The target is the bacterial ribonuclease VapC.

Target sequence: MVRALFDTNILIDYLSGILQAKKELAHYEYRAISTITWMEVMVGAQPDDEAAIRGWLASFDVLELDSQIADRAVAIRRTKKLRLPDAIVRATAQVHSLLLVSRNTKDFSADEPGIRVPYKV

Starting nanobody, numbered sequentially along the chain: QVQLQESGGGSVQPGGSLTLSCAASGYVPYILVTGWFRQAPGKENEGVAAIVSYRGITTYADSVKGRFTISRDNAKDTVYLRMNSLKPEDTAIYYCASRGLDDKDDGPYNYWGQGTQVTVSS

Computed backbone of the complex, before any changes:
């Protein structure tokens, strides 16, 4: 049973009605997001939509940024030149031993262990 | 169960304008996307325009870009399609359709209206 952490773009795709995102999310019994992803999704929510989106996000395990993740994110930022939010997402997946699911091929290579790029839109 | 009802169809001369409405009623879950589709006689159903509730993103078929505008009422129960500079090629039955949050259906759209006729002729 594969345990996954989803990057923001997968969640936004789902909220945009993209079927490939629905199918990808349905593959996993355990689904996590970082607090970065939670915040990025909520920033895009309009006031009238906030309650529904907040309720949907509660179905994910929202993993907090702790000192272990922060240390790992710093190391990632220094070596891979990722923007800090992306480094935190990657670090969260690494620290928790989760498969990182993302469409961000610019910053996350499908060739790297622990990264899955499930579809193109 | 959501029920969708189109209105605003009719006959208009080329170059004219119409605004279609898609009103949702019944138990209305959070709607992720609402789209307008059309089917002309002897042709396949084609997507015309869509609006995503999240961030309000809109998309359009190439054949209607610059002429049609999709929008959503702040109450979120009604979606509009403003059609300007209408051409005979726009003649079709227009349908609205929507997809709700966390619905279990496999299709891209769960709820469909019954359709409203738009006729553009001299």
């Amino acid at each position: 049973m594969v345990r996954a952490l989803f990057d923001t773009n997968i969640l936004i795709d789902y909220l945009s009605g993209i079927l490939q995102a629905k199918k990808e999310l349905a593959h996993y019994e355990y689904r996590a997001i970082s607090t970065i992803t939670w915040m990025e999704v909520m920033v895009g929510a309009q006031p009238d939509d906030e309650a529904a989106i907040r309720g949907w996000l509660a179905s994910f395990d929202v993993l907090e940024l702790d000192s272990q993740i922060a240390d790992r994110a710093v190391a990632i930022r220094r070596t891979k030149k990722l923007r800090l939010p992306d480094a935190i997402v990657r670090a969260t997946a690494q620290v928790h031993s989760l498969l990182l699911v993302s469409r961000n091929t610019k910053d996350f290579s499908a060739d790297e262990p622990g990264i899955r790029v499930p579809y193109k839109v | 169960q959501v029920q969708l009802q189109e209105s605003g169809g009719g006959s208009v001369q080329p170059g004219g304008s119409l605004t279609l409405s898609c009103a949702a009623s019944g138990y209305v879950p959070y709607i992720l996307v609402t789209g307008w589709f059309r089917q002309a006689p002897g042709k396949e159903n084609e997507g015309v325009a869509a609006i995503v509730s999240y961030r309000g993103i809109t998309t359009y078929a190439d054949s209607v870009k610059g002429r049609f505008t999709i929008s959503r009422d702040n109450a979120k129960d009604t979606v509009y399609l403003r059609m300007n500079s209408l051409k005979p090629e726009d003649t079709a039955i227009y349908y609205c359709a929507s997809r709700g949050l966390d619905d279990k259906d496999d299709g891209p759209y769960n709820y469909w209206g019954q359709g409203t006729q738009v006729t553009v002729s001299s």

All structures here are predicted, and the binding outcomes are computed from them rather than measured.

## Round 1: position 56

If the binder is edited by replacing G with K at position 56, in CDR2, it is predicted to bind about as strongly. Glycine only grazes target Q46, whereas lysine rests against it, apparently to little benefit. The starting design remains the template, the best design so far.

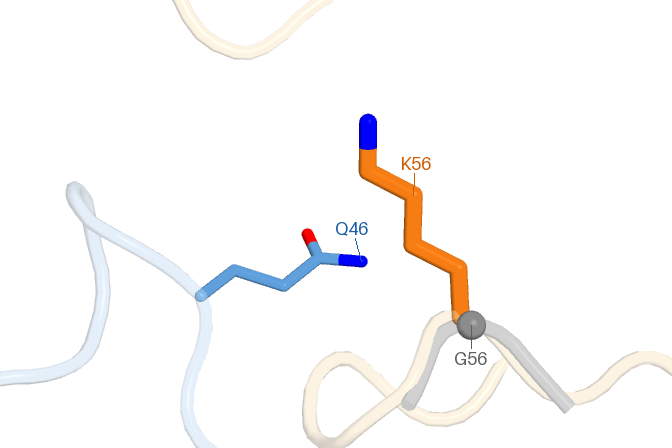
G to K at position 56 beside target Q46, with old side chains gray, new ones orange and target residues blue. The close-ups each come from a single predicted structure, whose polar contacts are dashed; a bond that most other predictions lack is treated as absent in the text.

## Round 2: position 53

Should S be changed to D at position 53, in CDR2, predicted recognition deteriorates sharply. Serine lies at the fringe of target Q46 and D49. The variant has no reliable docked arrangement, plausibly because its new carboxylate repels D49. The serine stays.

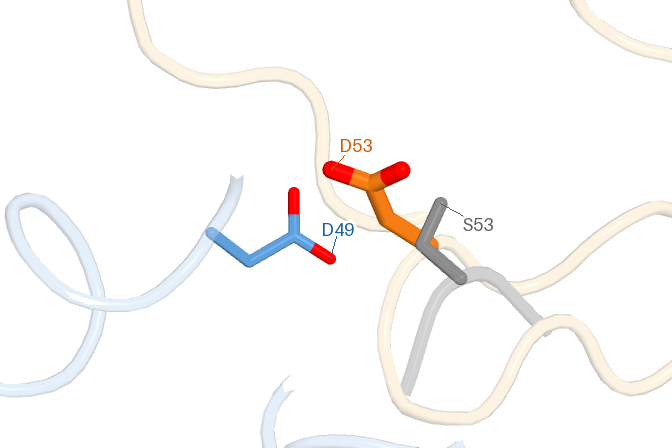
S to D at position 53, with target D49.

## Round 3: positions 30 and 54

Replacing Y with A at position 30 and Y with K at position 54 presumably makes the binder far inferior to the template. In CDR1, Y30 hydrogen-bonds to target D49 and lies against A52. In CDR2, Y54 nestles among target I12, L15, V41, G44, A45 and I53 and hydrogen-bonds to the V41 backbone. Without both rings no credible complex emerges, though the loss cannot be apportioned between them. Both tyrosines are retained.

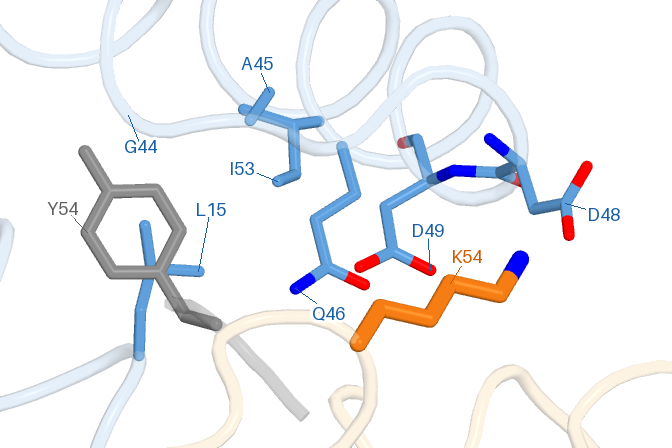
Y to K at position 54, overlaid on the template's pose, with target residues including L15, D49 and I53.

## Round 4: position 54

When Y to I at position 54 is modeled, the complex is destabilized. Isoleucine touches target L15, D49 and I53 but loses I12, V41, G44, A45 and the hydrogen bond. Binder R55 also leaves target G44. The shorter side chain seems unable to fill this largely nonpolar pocket, and it is not adopted.

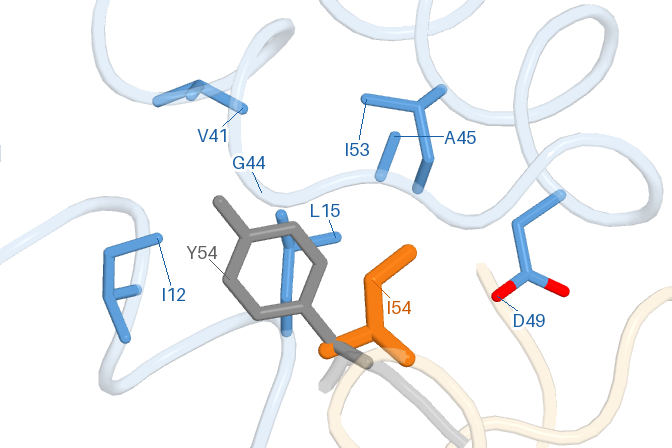
Y to I at position 54, with target residues including I12, L15, V41 and I53.

## Round 5: position 54

With Y to P at position 54, the predicted grip is much looser than before. No dependable binding mode is found. Proline probably leaves the tyrosine's pocket unfilled and may also distort CDR2. The template is unchanged.

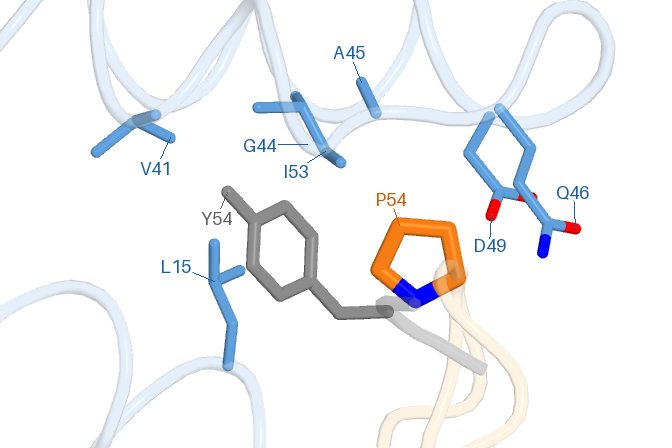
Y to P at position 54, overlaid on the template's pose, with target residues including L15, V41 and I53.

## Round 6: position 107

The binder bearing G to E at position 107, in CDR3, is predicted to stick better than the template. Both residues merely brush target L19, so their contacts do not explain the gain. This variant becomes the template.

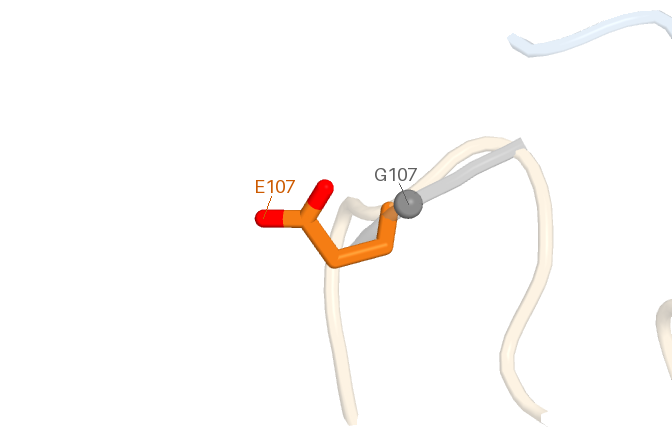
G to E at position 107, with no target residue near enough to be drawn.

## Round 7: position 99

Edited from R to I at position 99, in CDR3, the binder is expected to bind about as strongly. Arginine lies against target K22, placing two positive charges together. Isoleucine contacts target G17 instead, and binder Y54 regains packing against target V41. Removing the like charge thus appears insufficient by itself, and R99 stays.

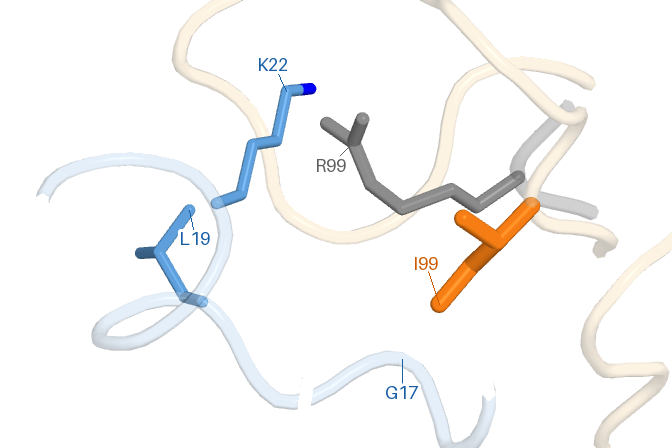
R to I at position 99, with target G17, L19 and K22.

## Round 8: position 101

Should L become I at position 101, in CDR3, predicted recognition continues essentially unaltered. Leucine rests on target Y14 and W56. Isoleucine keeps the W56 contact and meets Y14 through a backbone hydrogen bond. Either medium-sized aliphatic side chain seems to suit this aromatic surface, and the template keeps leucine.

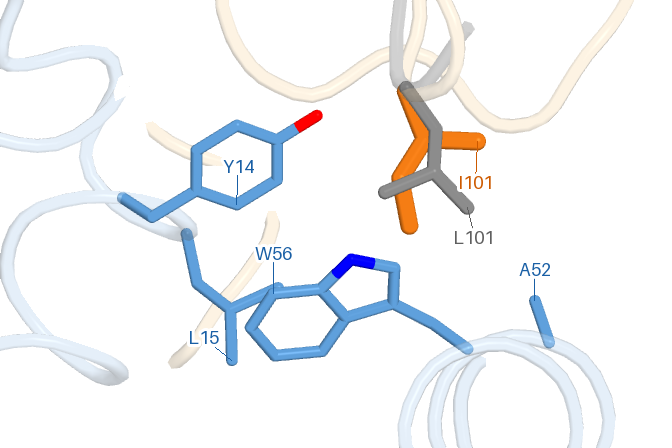
L to I at position 101, with target Y14, L15, A52 and W56.

## Round 9: position 54

Y to A at position 54 presumably leaves the binder inferior to the template. Alanine gives up the ring's packing and hydrogen bond, only skimming target L15, Q46 and D49. Binder I57 gains contact with target S16, and binder D103 with target R31 and W56, but these apparently cannot offset the vacated pocket. Y54 is kept.

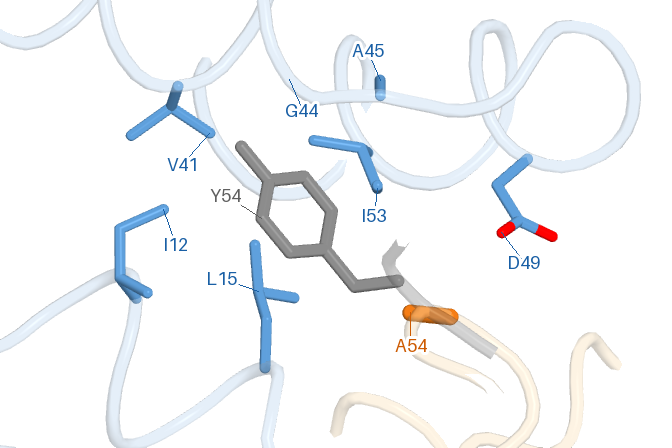
Y to A at position 54, with target residues including I12, L15, V41 and I53.

## Round 10: positions 32 and 106

When L to Y at position 32 and D to Y at position 106 are modeled together, the complex is greatly destabilized. In CDR1, L32 packs against target Y14 and L15, whereas tyrosine keeps L15 and hydrogen-bonds to the Y14 backbone. In CDR3, the replacement of D106 trades a salt bridge with target K22 for packing and a hydrogen bond with target H27. Binder K104 also approaches the like-charged target R31. Crowding or poorer charge pairing could be responsible, but neither replacement is isolated. Both are dropped.

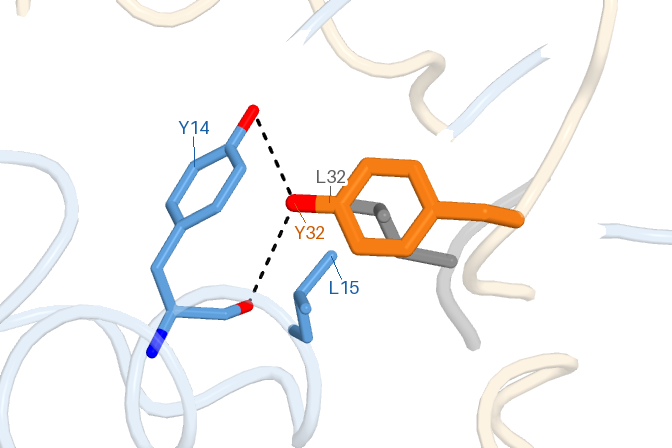
L to Y at position 32, with target Y14 and L15.

## Round 11: positions 54 and 106

With Y to W at position 54 and D to P at position 106, the predicted grip is about as tight as before. Tryptophan preserves packing against target I12, L15, G44, A45 and I53, without the hydrogen bond to V41. Proline forfeits the salt bridge with target K22, while binder D103 gains one with target R31. A large aromatic ring may therefore matter more than those polar bonds, although the two replacements could mask each other. The template stands.

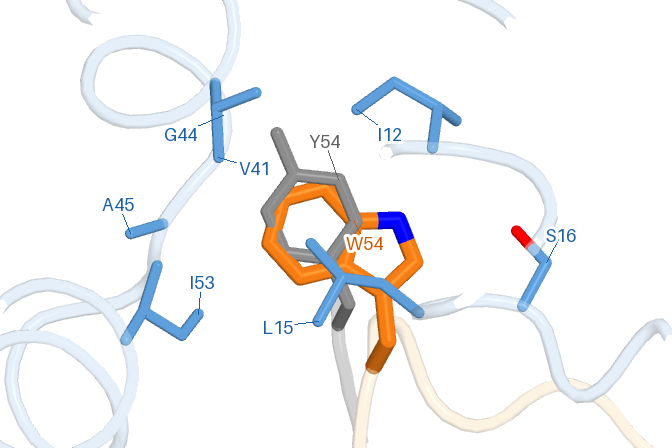
Y to W at position 54, with target residues including I12, L15, G44, A45 and I53.

## Round 12: positions 53 and 102

The binder bearing S to R at position 53 and D to Y at position 102 is predicted to stick better than the template. Arginine turns a marginal contact into a salt bridge with target D49, the acid that may have repelled aspartate in round 2. In CDR3, D102 has no consistent partner, whereas tyrosine lays its ring against target W56. Either change could contribute, and both enter the template.

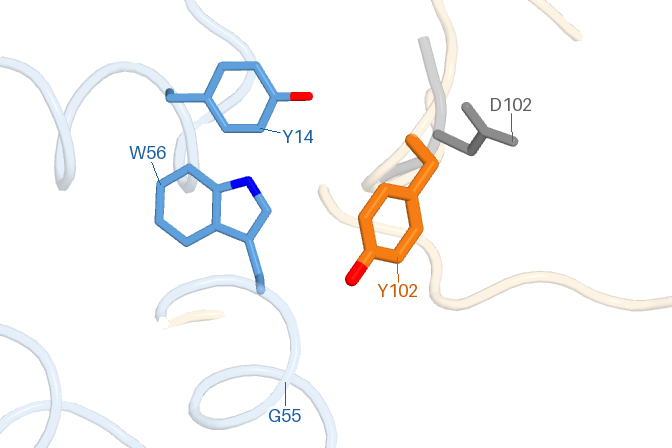
D to Y at position 102, with target Y14, G55 and W56.

## Round 13: positions 30 and 54

If edited from Y to K at position 30 and Y to H at position 54, the binder is predicted to bind far less strongly. Y30 had engaged target D49, A52 and I53, and Y54 had occupied the pocket beside target L15. The variant cannot be placed reliably, suggesting that lysine and the smaller, more polar histidine cannot jointly supply that packing. Neither is carried forward.

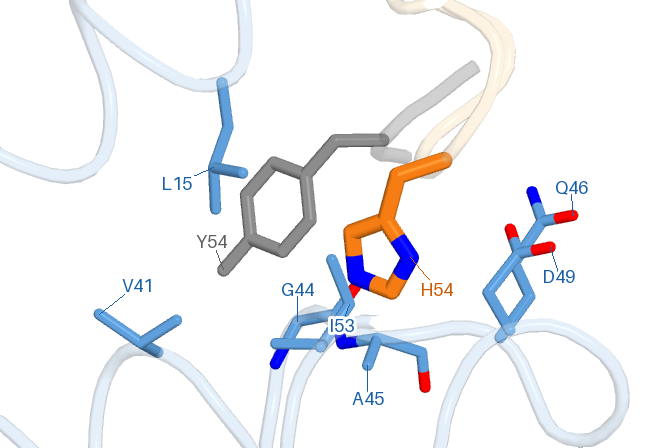
Y to H at position 54, overlaid on the template's pose, with target residues including L15, V41 and I53.

## Round 14: position 101

Should L be replaced by Y at position 101, predicted recognition deteriorates. Tyrosine keeps the backbone hydrogen bond to target Y14 but shifts its packing from Y14 and W56 to L15, A52 and I53. It also hydrogen-bonds to target D49, which loses its bonds to binder Y30 and R53. Despite new contacts elsewhere, the longer side chain seems to disrupt its neighbors. L101 remains.

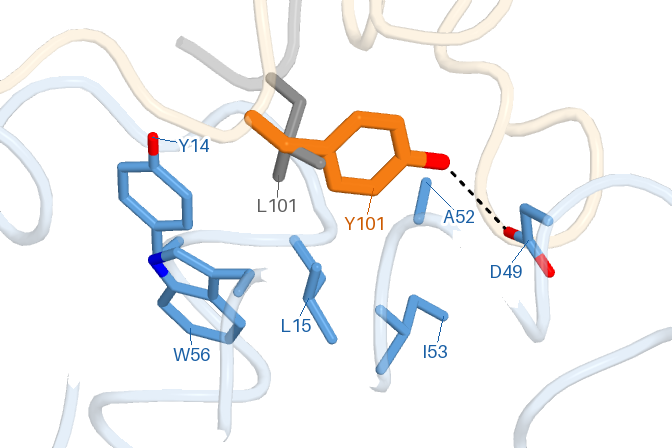
L to Y at position 101, with target Y14, L15, D49, A52, I53 and W56.

## Round 15: position 53

R to A at position 53 presumably makes the binder inferior to the template. Alanine loses the packing and salt bridge with target D49. Binder R72 pairs with D49 instead, apparently without compensating. This single replacement indicates that R53 contributes in its own right, and the arginine is retained.

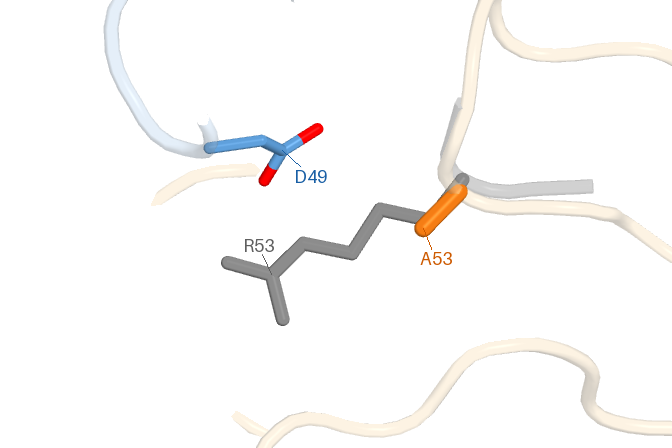
R to A at position 53, with target D49.

## Round 16: position 101

When L to N at position 101 is modeled, the complex is destabilized. Asparagine scarcely reaches target Y14, losing both the backbone hydrogen bond and leucine's packing on Y14 and W56. A polar amide probably suits these rings poorly, so the template keeps leucine.

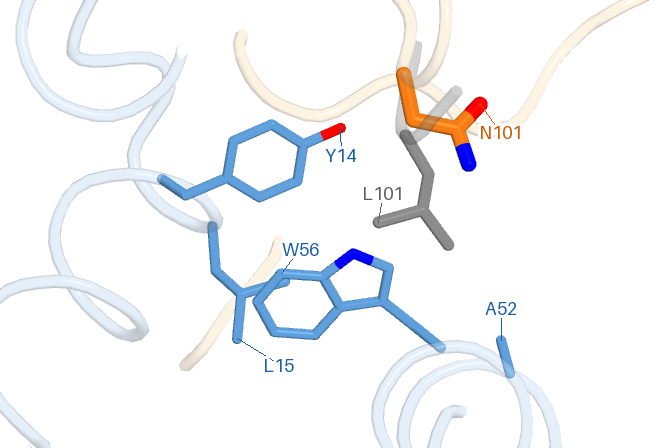
L to N at position 101, with target Y14, L15, A52 and W56.

## Round 17: position 99

With R to W at position 99, the predicted grip is tighter than before. In place of a positive charge near target K22, tryptophan spreads across target Y14, G17, I18, L19 and K22. Binder G100 and D103 also gain backbone hydrogen bonds to target Y14. Since isoleucine removed the charge without benefit, the broad ring is the likelier source of the gain. This variant becomes the template.

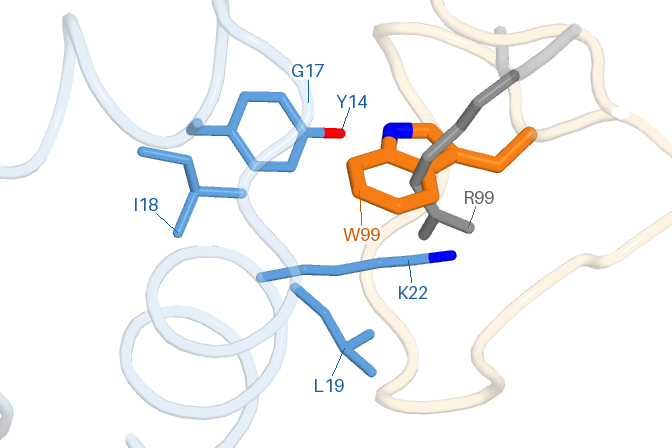
R to W at position 99, with target Y14, G17, I18, L19 and K22.

## Final design

The round 17 variant is the best overall and is predicted to bind far better than the starting nanobody. It carries S to R at position 53, R to W at 99, D to Y at 102 and G to E at 107.

Final sequence: QVQLQESGGGSVQPGGSLTLSCAASGYVPYILVTGWFRQAPGKENEGVAAIVRYRGITTYADSVKGRFTISRDNAKDTVYLRMNSLKPEDTAIYYCASWGLYDKDDEPYNYWGQGTQVTVSS

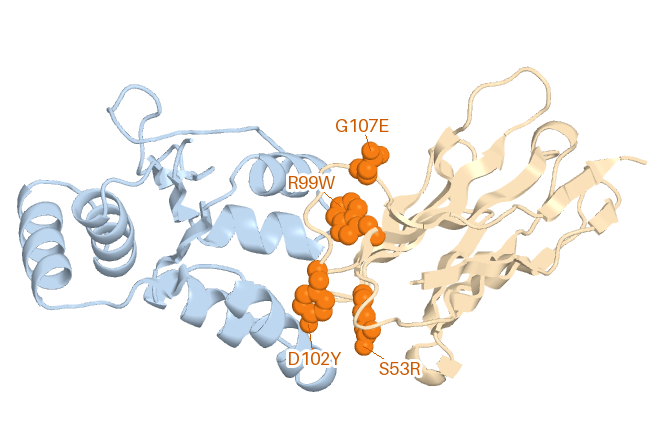
The final complex, with the target pale blue, the binder pale orange and side chains that differ from the start as orange spheres.

## What the target wants

The predictions favor nonpolar side chains sized to their sites. These are a large aromatic at binder position 54 against target L15 and I53, tryptophan at 99 across the stretch from target Y14 to K22, and leucine or isoleucine at 101 beside target W56. They also favor arginine at 53, opposite target D49, and glutamate at 107 for less evident reasons. Binder Y30, L32 and Y102 add packing, although each was changed only alongside another position.

The predictions disfavor aspartate or alanine at 53, isoleucine, alanine or proline at 54, and a longer aromatic or a small polar residue at 101. Replacing Y30 and Y54 together also fares badly, as does introducing tyrosines at both 32 and 106.